Walking along a two-helix binder for an ArsR-type protein

The site poses a mixed chemical problem. Much of it is greasy and aromatic: F7, F8, L11, F75, F82, L83 and F86 of the target offer broad nonpolar surface, with C79, C80, C88, C89 and M92 close by. Around this lie charged residues, K21, E24 and K76 among them. A binder must bury nonpolar side chains against the first group without leaving charges stranded there, and must meet the second group with suitable partners.

The target is an HTH arsR-type domain-containing protein; proteins of the ArsR family are typically DNA-binding transcriptional repressors. Every structure and every binding outcome described here is computed, not measured.

Target sequence: MTKCDDFFRALSDETRQSILKMLERGQMCVCEIVRAFDVSQPTISHHLDILKRAGLIESERKGQNIYYSLNKNWFKECCCDFLSMFECCLDMVKTDKVAEKAKKIKQTARRTKKG

The binder is a 76-residue miniprotein. Its helix 1 runs along the target's aromatic residues, a loop containing W24 turns the chain, and helix 2 comes back across L83, K76 and M92. Each variant below is compared with the running best, which at first is this starting design.

Starting binder sequence: SGFIDFLIDVILKLRKFQKNAKRWSEEAKRAMRAMQKKILAVMKALDEGDEREVRRARREARRAFRELERALERQQ

Folding the sequences together gives this model.
Amino acid sequence: MTKCDDFFRALSDETRQSILKMLERGQMCVCEIVRAFDVSQPTISHHLDILKRAGLIESERKGQNIYYSLNKNWFKECCCDFLSMFECCLDMVKTDKVAEKAKKIKQTARRTKKG
Amino acid sequence: SGFIDFLIDVILKLRKFQKNAKRWSEEAKRAMRAMQKKILAVMKALDEGDEREVRRARREARRAFRELERALERQQ
Repeated sequence: MTKCDDFFRALSDETRQSILKMLERGQMCVCEIVRAFDVSQPTISHHLDILKRAGLIESERKGQNIYYSLNKNWFKECCCDFLSMFECCLDMVKTDKVAEKAKKIKQTARRTKKG
Repeated sequence: SGFIDFLIDVILKLRKFQKNAKRWSEEAKRAMRAMQKKILAVMKALDEGDEREVRRARREARRAFRELERALERQQ
């Protein structure tokens, strides 16, 4: 629940929502993101830090630039957890378990990435 | 608009309705369950890399969300 609150707070800003929508198509460097919003780079960097701390995006250095990309699996997990919690509050006890399927997907991905 | 845009919209709007969850009609509860299933279908299509199915499933999920919104509005 604390995790969902941080996730929700990170999504509550219109600029951060727009950044996430842009990153859906692929990774972008800070300069590309700044160009899209017509605001200062420090302002965008602040938003990126908030998103990264919430787990919604990841960064990777490529040469002299830092590239940001969506953490799609974390986003899916938080959405499934939120929907499952909402289902519980509505007494929907006989509905298929969204959380169970999300856990199954997560476990499969972890097994395939063990090195 | 993509799946992230849709999910953001769903999450923010459902947060508003969460305060009134105790008073949801049976119609609204059924619409919620239907929408959950459609969102799971989108996630499955994304995992399989089937972009045509992703687009189809996303449209169905958005339609289900609109039905939920209408059901919630009708009970007010």

The first variant carries D47L, on helix 2. In the starting design D47 forms a salt bridge with the target's K76. Predicted interface of D47L against the target: likely worse than that of the running best, so D47 stays. The model does not settle on a trustworthy placement for this variant, so its new contacts cannot be read. A likely reason is that leucine has no charge with which to answer K76.

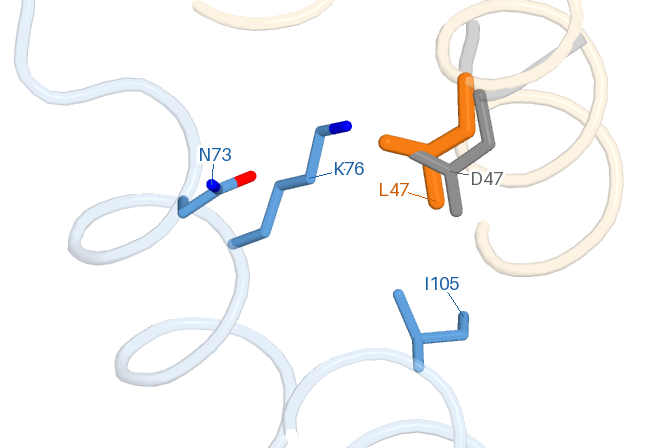
D47L, with the old side chain in gray, the new one in orange and target residues N73, K76 and I105 in blue, the variant laid onto the earlier design's pose. Only one of the repeated predictions is pictured each time, with dashes for its possible hydrogen bonds; the text follows the consensus of the predictions, so the two can differ.

Next comes K37A, also on helix 2. K37 has no lasting contact with the target. The edit is predicted to leave the binder an equally good binder, and the running best is kept. A37 makes no lasting contact either, which fits: little seems to be lost when a side chain that was not engaged is cut short.

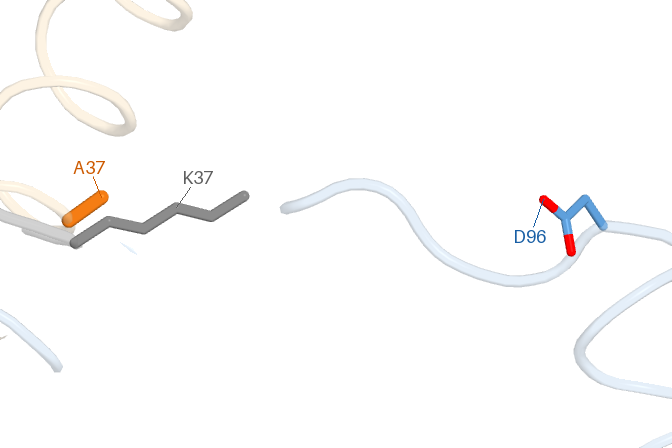
K37A, shown with target residue D96.

M32E changes a helix 2 residue that sits against F86 and M92 of the target. What M32E produces, where the target is concerned, is predicted to be weaker binding, and M32 remains. Again no reliable pose emerges. The probable problem is polarity: glutamate brings a negative charge to a place where methionine had nonpolar neighbors.

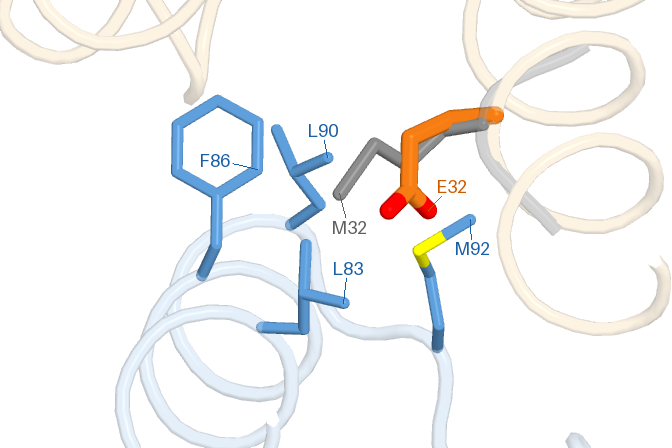
M32E, laid onto the earlier design's pose, with target residues L83, F86, L90 and M92.

The L40Q variant alters a helix 2 leucine that lies against V98 and K101 of the target. Were the binder to take on L40Q, the expected result would be no change in binding; the edit is not carried forward. Q40 loses both contacts. Elsewhere K29 reaches L90 and Q36 rests on L83, while R33 leaves M92. These gains may offset the losses.

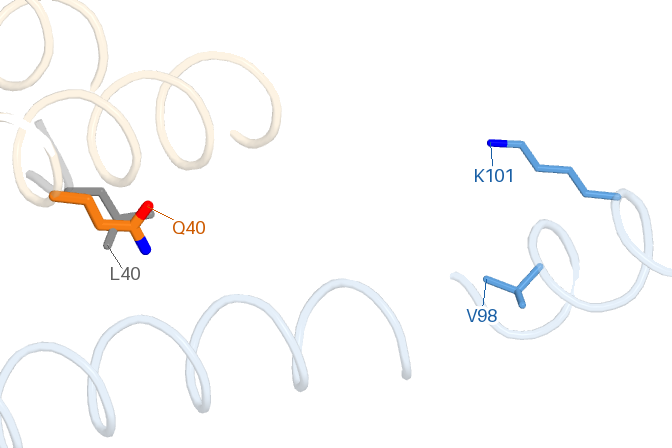
L40Q, with target residues V98 and K101.

I4L returns to helix 1. I4 nestles among L20, E24, L70 and F75, and its backbone hydrogen-bonds to E24. The sequence containing I4L is modelled as binding the target more loosely, so I4 stays. The pose is not dependable, and the contacts leave the cause open. Leucine is as greasy as isoleucine and the same size, so the difference may lie in where the side chain branches.

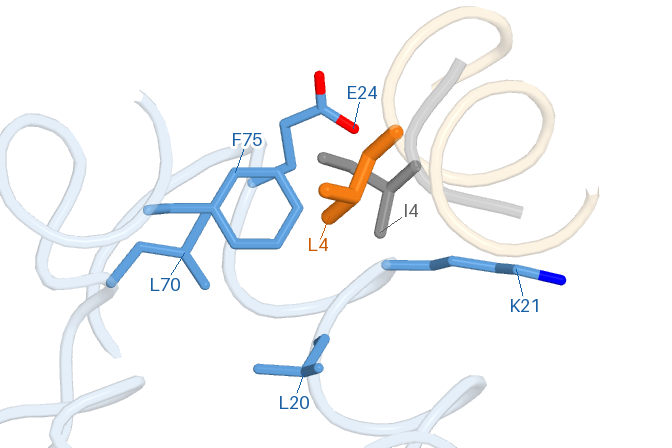
I4L, with target residues L20, K21, E24, L70 and F75.

L7F enlarges a helix 1 side chain that covers F75 and C79. The binder is changed by L7F; what follows for binding is, by prediction, no net effect, and L7 is retained. F7 of the binder meets the same two target residues. I4 gains contact with K21 and M43 gives up C80. Both side chains are nonpolar, which probably explains why either is accepted.

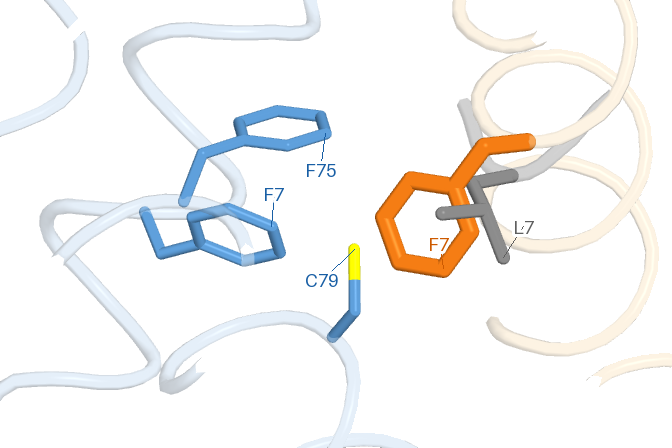
L7F, with target residues F7, F75 and C79.

D9Q swaps a helix 1 residue that has no lasting contact with the target. Predicted interface of D9Q against the target: likely better than that of the running best, so Q9 is carried forward. Q9 does not touch the target either. On helix 2, Q36 exchanges its side-chain hydrogen bond to the backbone of L83 for packing against L83, and R33 moves off M92. These contacts do not explain the gain; the edit removes a negative charge, but how that would help is not visible.

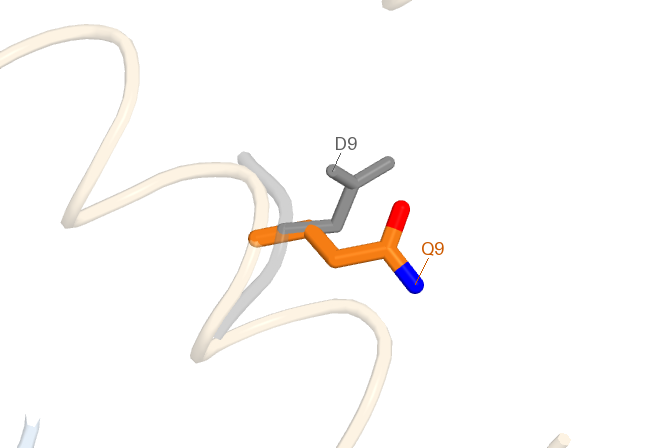
D9Q, where no target residue is close enough to be drawn.

L12Y, on helix 1, replaces a leucine that only grazes L11 and Q17 of the target. The edit is predicted to leave the binder a weaker binder, and L12 is kept. There is no trustworthy pose to inspect. Tyrosine is larger and carries a polar hydroxyl, so it may be hard to accommodate here, though this remains a guess.

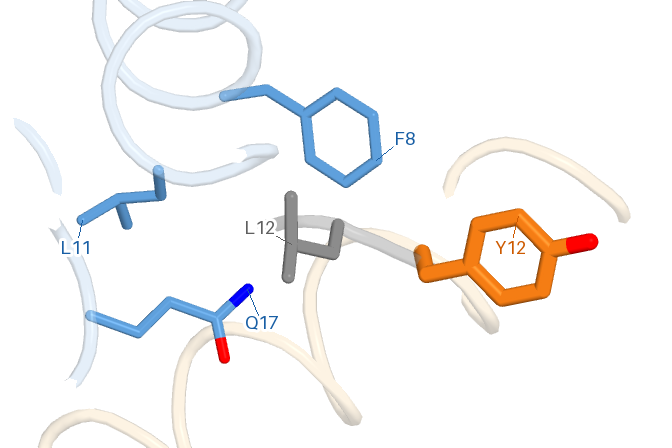
L12Y, with target residues F8, L11 and Q17.

Q36A shortens a helix 2 side chain that now lies against L83. What Q36A produces, where the target is concerned, is predicted to be tighter binding, and A36 joins Q9 in the running best. A36 touches both L83 and C89. Nearby, M32 gains C88 and C89, and R33 gains C88; on helix 1, I8 loses F75, I11 loses C79 and L14 loses F86. A small nonpolar residue probably lets helix 2 sit better against this surface than polar glutamine did.

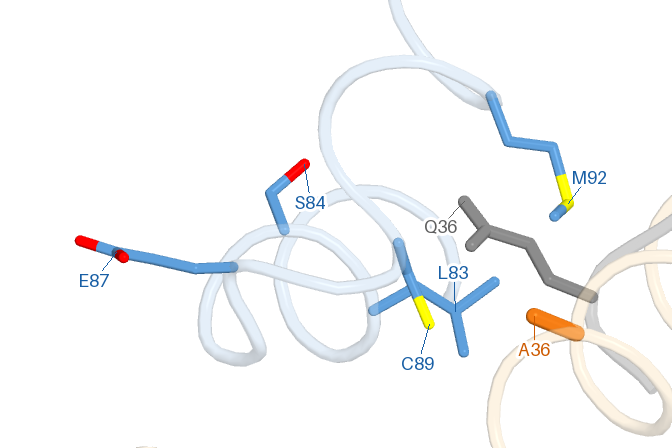
Q36A, with target residues L83, S84, E87, C89 and M92.

R15H concerns a helix 1 arginine that rests on the target's F8. Were the binder to take on R15H, the expected result would be no change in binding, and R15 remains. H15 keeps the contact with F8, and L12 picks up one with L11. Since either side chain can cover F8, the tie is unsurprising.

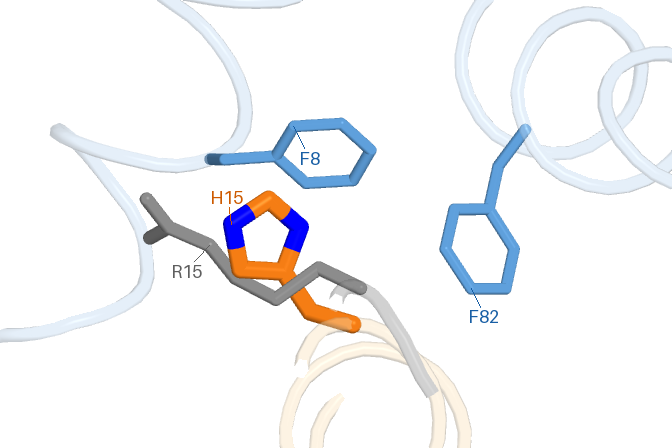
R15H, with target residues F8 and F82.

I4H revisits the position among L20, E24, L70 and F75, where the backbone also hydrogen-bonds to E24. The sequence containing I4H is modelled as binding the target with unchanged tightness; I4 is kept. H4 retains the backbone bond, adds a side-chain hydrogen bond to E24, and touches K72 while leaving L20. I8 trades Q17 for F75. The new polar contact with E24 may make up for the lost greasy one.

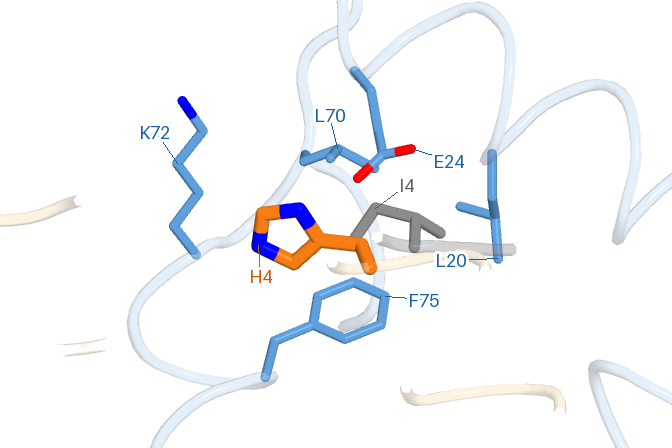
I4H, with target residues L20, E24, L70, K72 and F75.

I11Y places an aromatic ring where I11, on helix 1, meets F7, F8 and F82. The binder is changed by I11Y; what follows for binding is, by prediction, no net effect, and I11 stays. Y11 still covers F8 and F82 but not F7, while L14 gains F86 and I39 gains L83. An aromatic ring is at home among phenylalanines, which may balance the loss of F7.

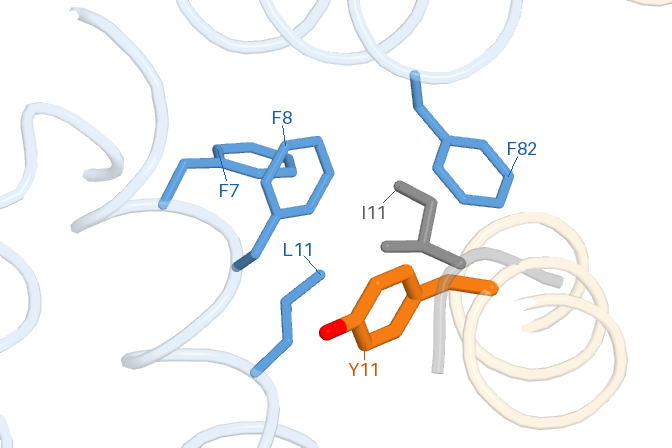
I11Y, with target residues F7, F8, L11 and F82.

I11P tests the same position, with the same contacts to F7, F8 and F82 at stake. Predicted interface of I11P against the target: likely worse than that of the running best, so I11 remains. P11 still reaches F8 and F82, F3 gains E24, and Q9 hydrogen-bonds to Q17, but I4 loses its backbone bond to E24. Proline fits poorly inside a helix, so a disturbed helix 1 is the likely cause.

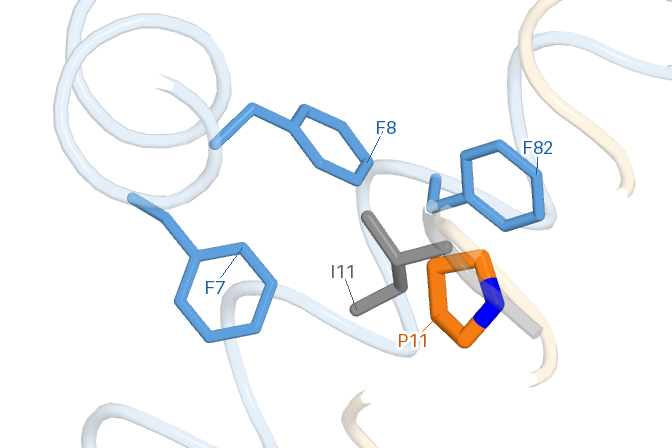
I11P, with target residues F7, F8 and F82.

M43F, on helix 2, replaces a methionine that packs against K76 and C79. The edit is predicted to leave the binder a stronger binder, and F43 is carried forward with Q9 and A36. F43 meets the same two target residues, while R15 on helix 1 gains F82. The larger aromatic side chain may simply cover more of this patch.

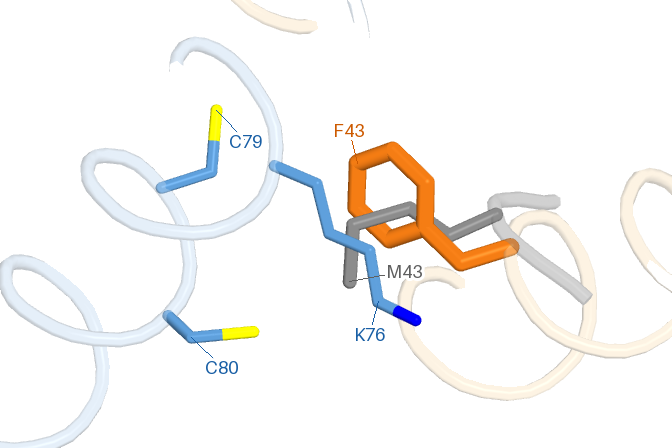
M43F, with target residues K76, C79 and C80.

Q18H alters a residue near the end of helix 1 that lies on M85 and F86. What Q18H produces, where the target is concerned, is predicted to be unaltered binding, and Q18 is kept. H18 holds both contacts, though R15 loses F82. Both side chains are polar, and either seems able to cover this edge.

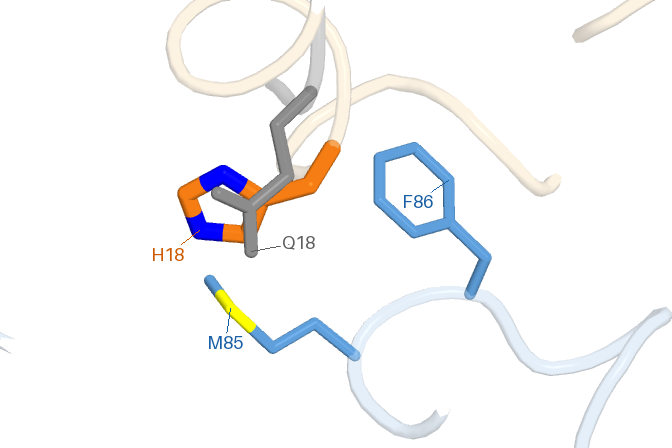
Q18H, with target residues M85 and F86.

I11M comes back to position 11, where the isoleucine now touches F7, F8, L11 and F82. Were the binder to take on I11M, the expected result would be no change in binding, so I11 stays. M11 swaps L11 for C78. L12 gains F8 and R33 forms a salt bridge with D91, while I8 loses Q17 and R15 loses F82. Methionine is also nonpolar, which probably keeps it acceptable.

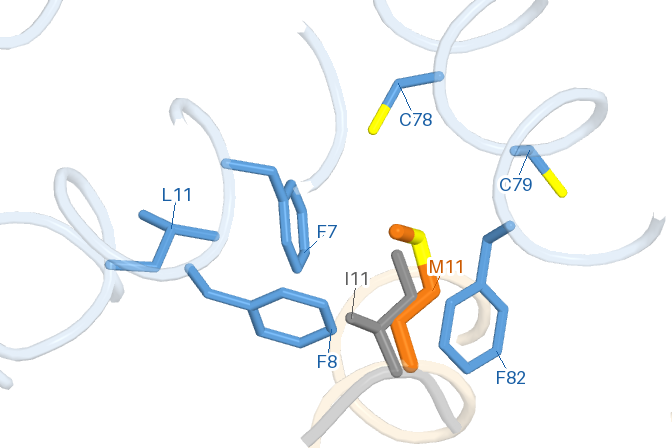
I11M, with target residues F7, F8, L11, C78, C79 and F82.

D5E lengthens an acidic helix 1 side chain that packs on K21 and forms a salt bridge with it. The sequence containing D5E is modelled as binding the target with unchanged tightness, and D5 remains. E5 still packs on K21, but the salt bridge is no longer seen. The negative charge is kept close to the lysine, which may be enough.

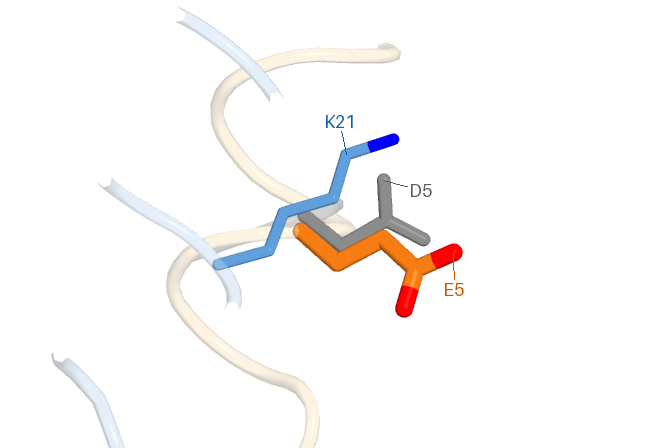
D5E, with target residue K21.

I39M changes a helix 2 residue that only skims L83. The binder is changed by I39M; what follows for binding is, by prediction, impairment, and I39 stays. M39 skims C79 instead. R33 gains a salt bridge with D91 and A36 gains M92, yet I11 loses L11 and R15 loses F82. D47 also moves away from the like charge of E100, which should help if anything. The contacts give no clear reason for the result.

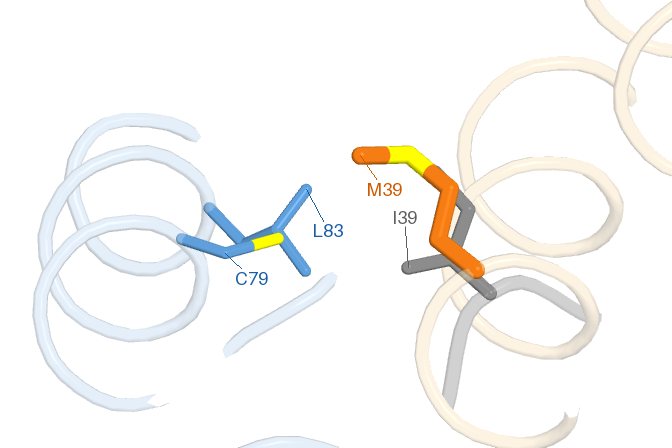
I39M, with target residues C79 and L83.

S1K sits at the very start of the chain, where S1 lightly touches E24 and R25. Predicted interface of S1K against the target: likely equal to that of the running best, so S1 is kept. K1 has no lasting contact with the target. A side chain that does not settle on the surface would be expected to matter little.

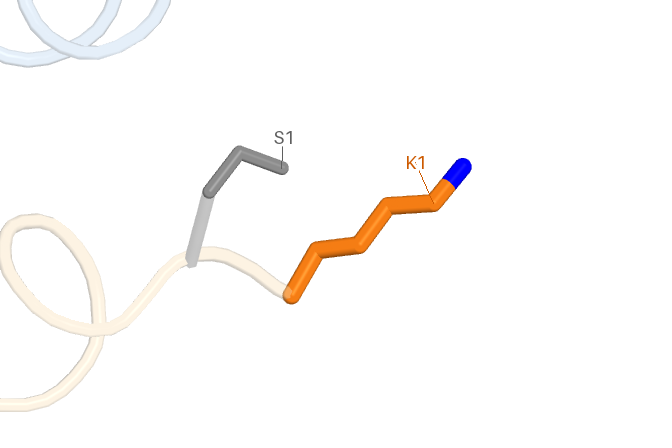
S1K, with the old binder laid onto the new pose and no target residue close enough to be drawn.

The overall best is therefore the starting design with D9Q, Q36A and M43F, and it is predicted to bind far more strongly than the start.

Final binder sequence: SGFIDFLIQVILKLRKFQKNAKRWSEEAKRAMRAMAKKILAVFKALDEGDEREVRRARREARRAFRELERALERQQ

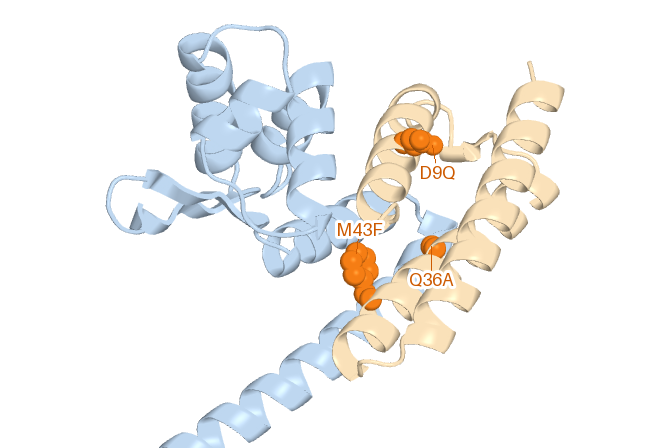
The whole final complex, target in pale blue and binder in pale orange, with the side chains that differ from the start as orange spheres.

What does this target want from a binder? The predictions favor a nonpolar helix 1 face. Position 11, among F7, F8, L11 and F82, accepts isoleucine, tyrosine or methionine but not proline. Position 7, over F75 and C79, takes leucine or phenylalanine. Position 4 is choosier: isoleucine and histidine do equally well, leucine worse, so greasiness alone is not the rule. Leucine is preferred to tyrosine at position 12.

On helix 2, the predictions favor methionine over glutamate at position 32, near F86, C88 and C89; small alanine over glutamine at 36, against L83 and C89; isoleucine over methionine at 39; and phenylalanine over methionine at 43, against K76 and C79. Aspartate at 47 is worth keeping for K76, even though E100 lies near it in the final model. An acidic residue at 5 suits K21, whether or not a salt bridge forms.

Positions 1, 15, 18, 37 and 40 tolerate the single changes tried there, which makes them reasonable places to adjust other properties. Glutamine at 9 is favored over aspartate for reasons the contacts do not show. The main things to avoid are a charge placed against the greasy surface, a proline within helix 1, and the loss of the acid that faces K76.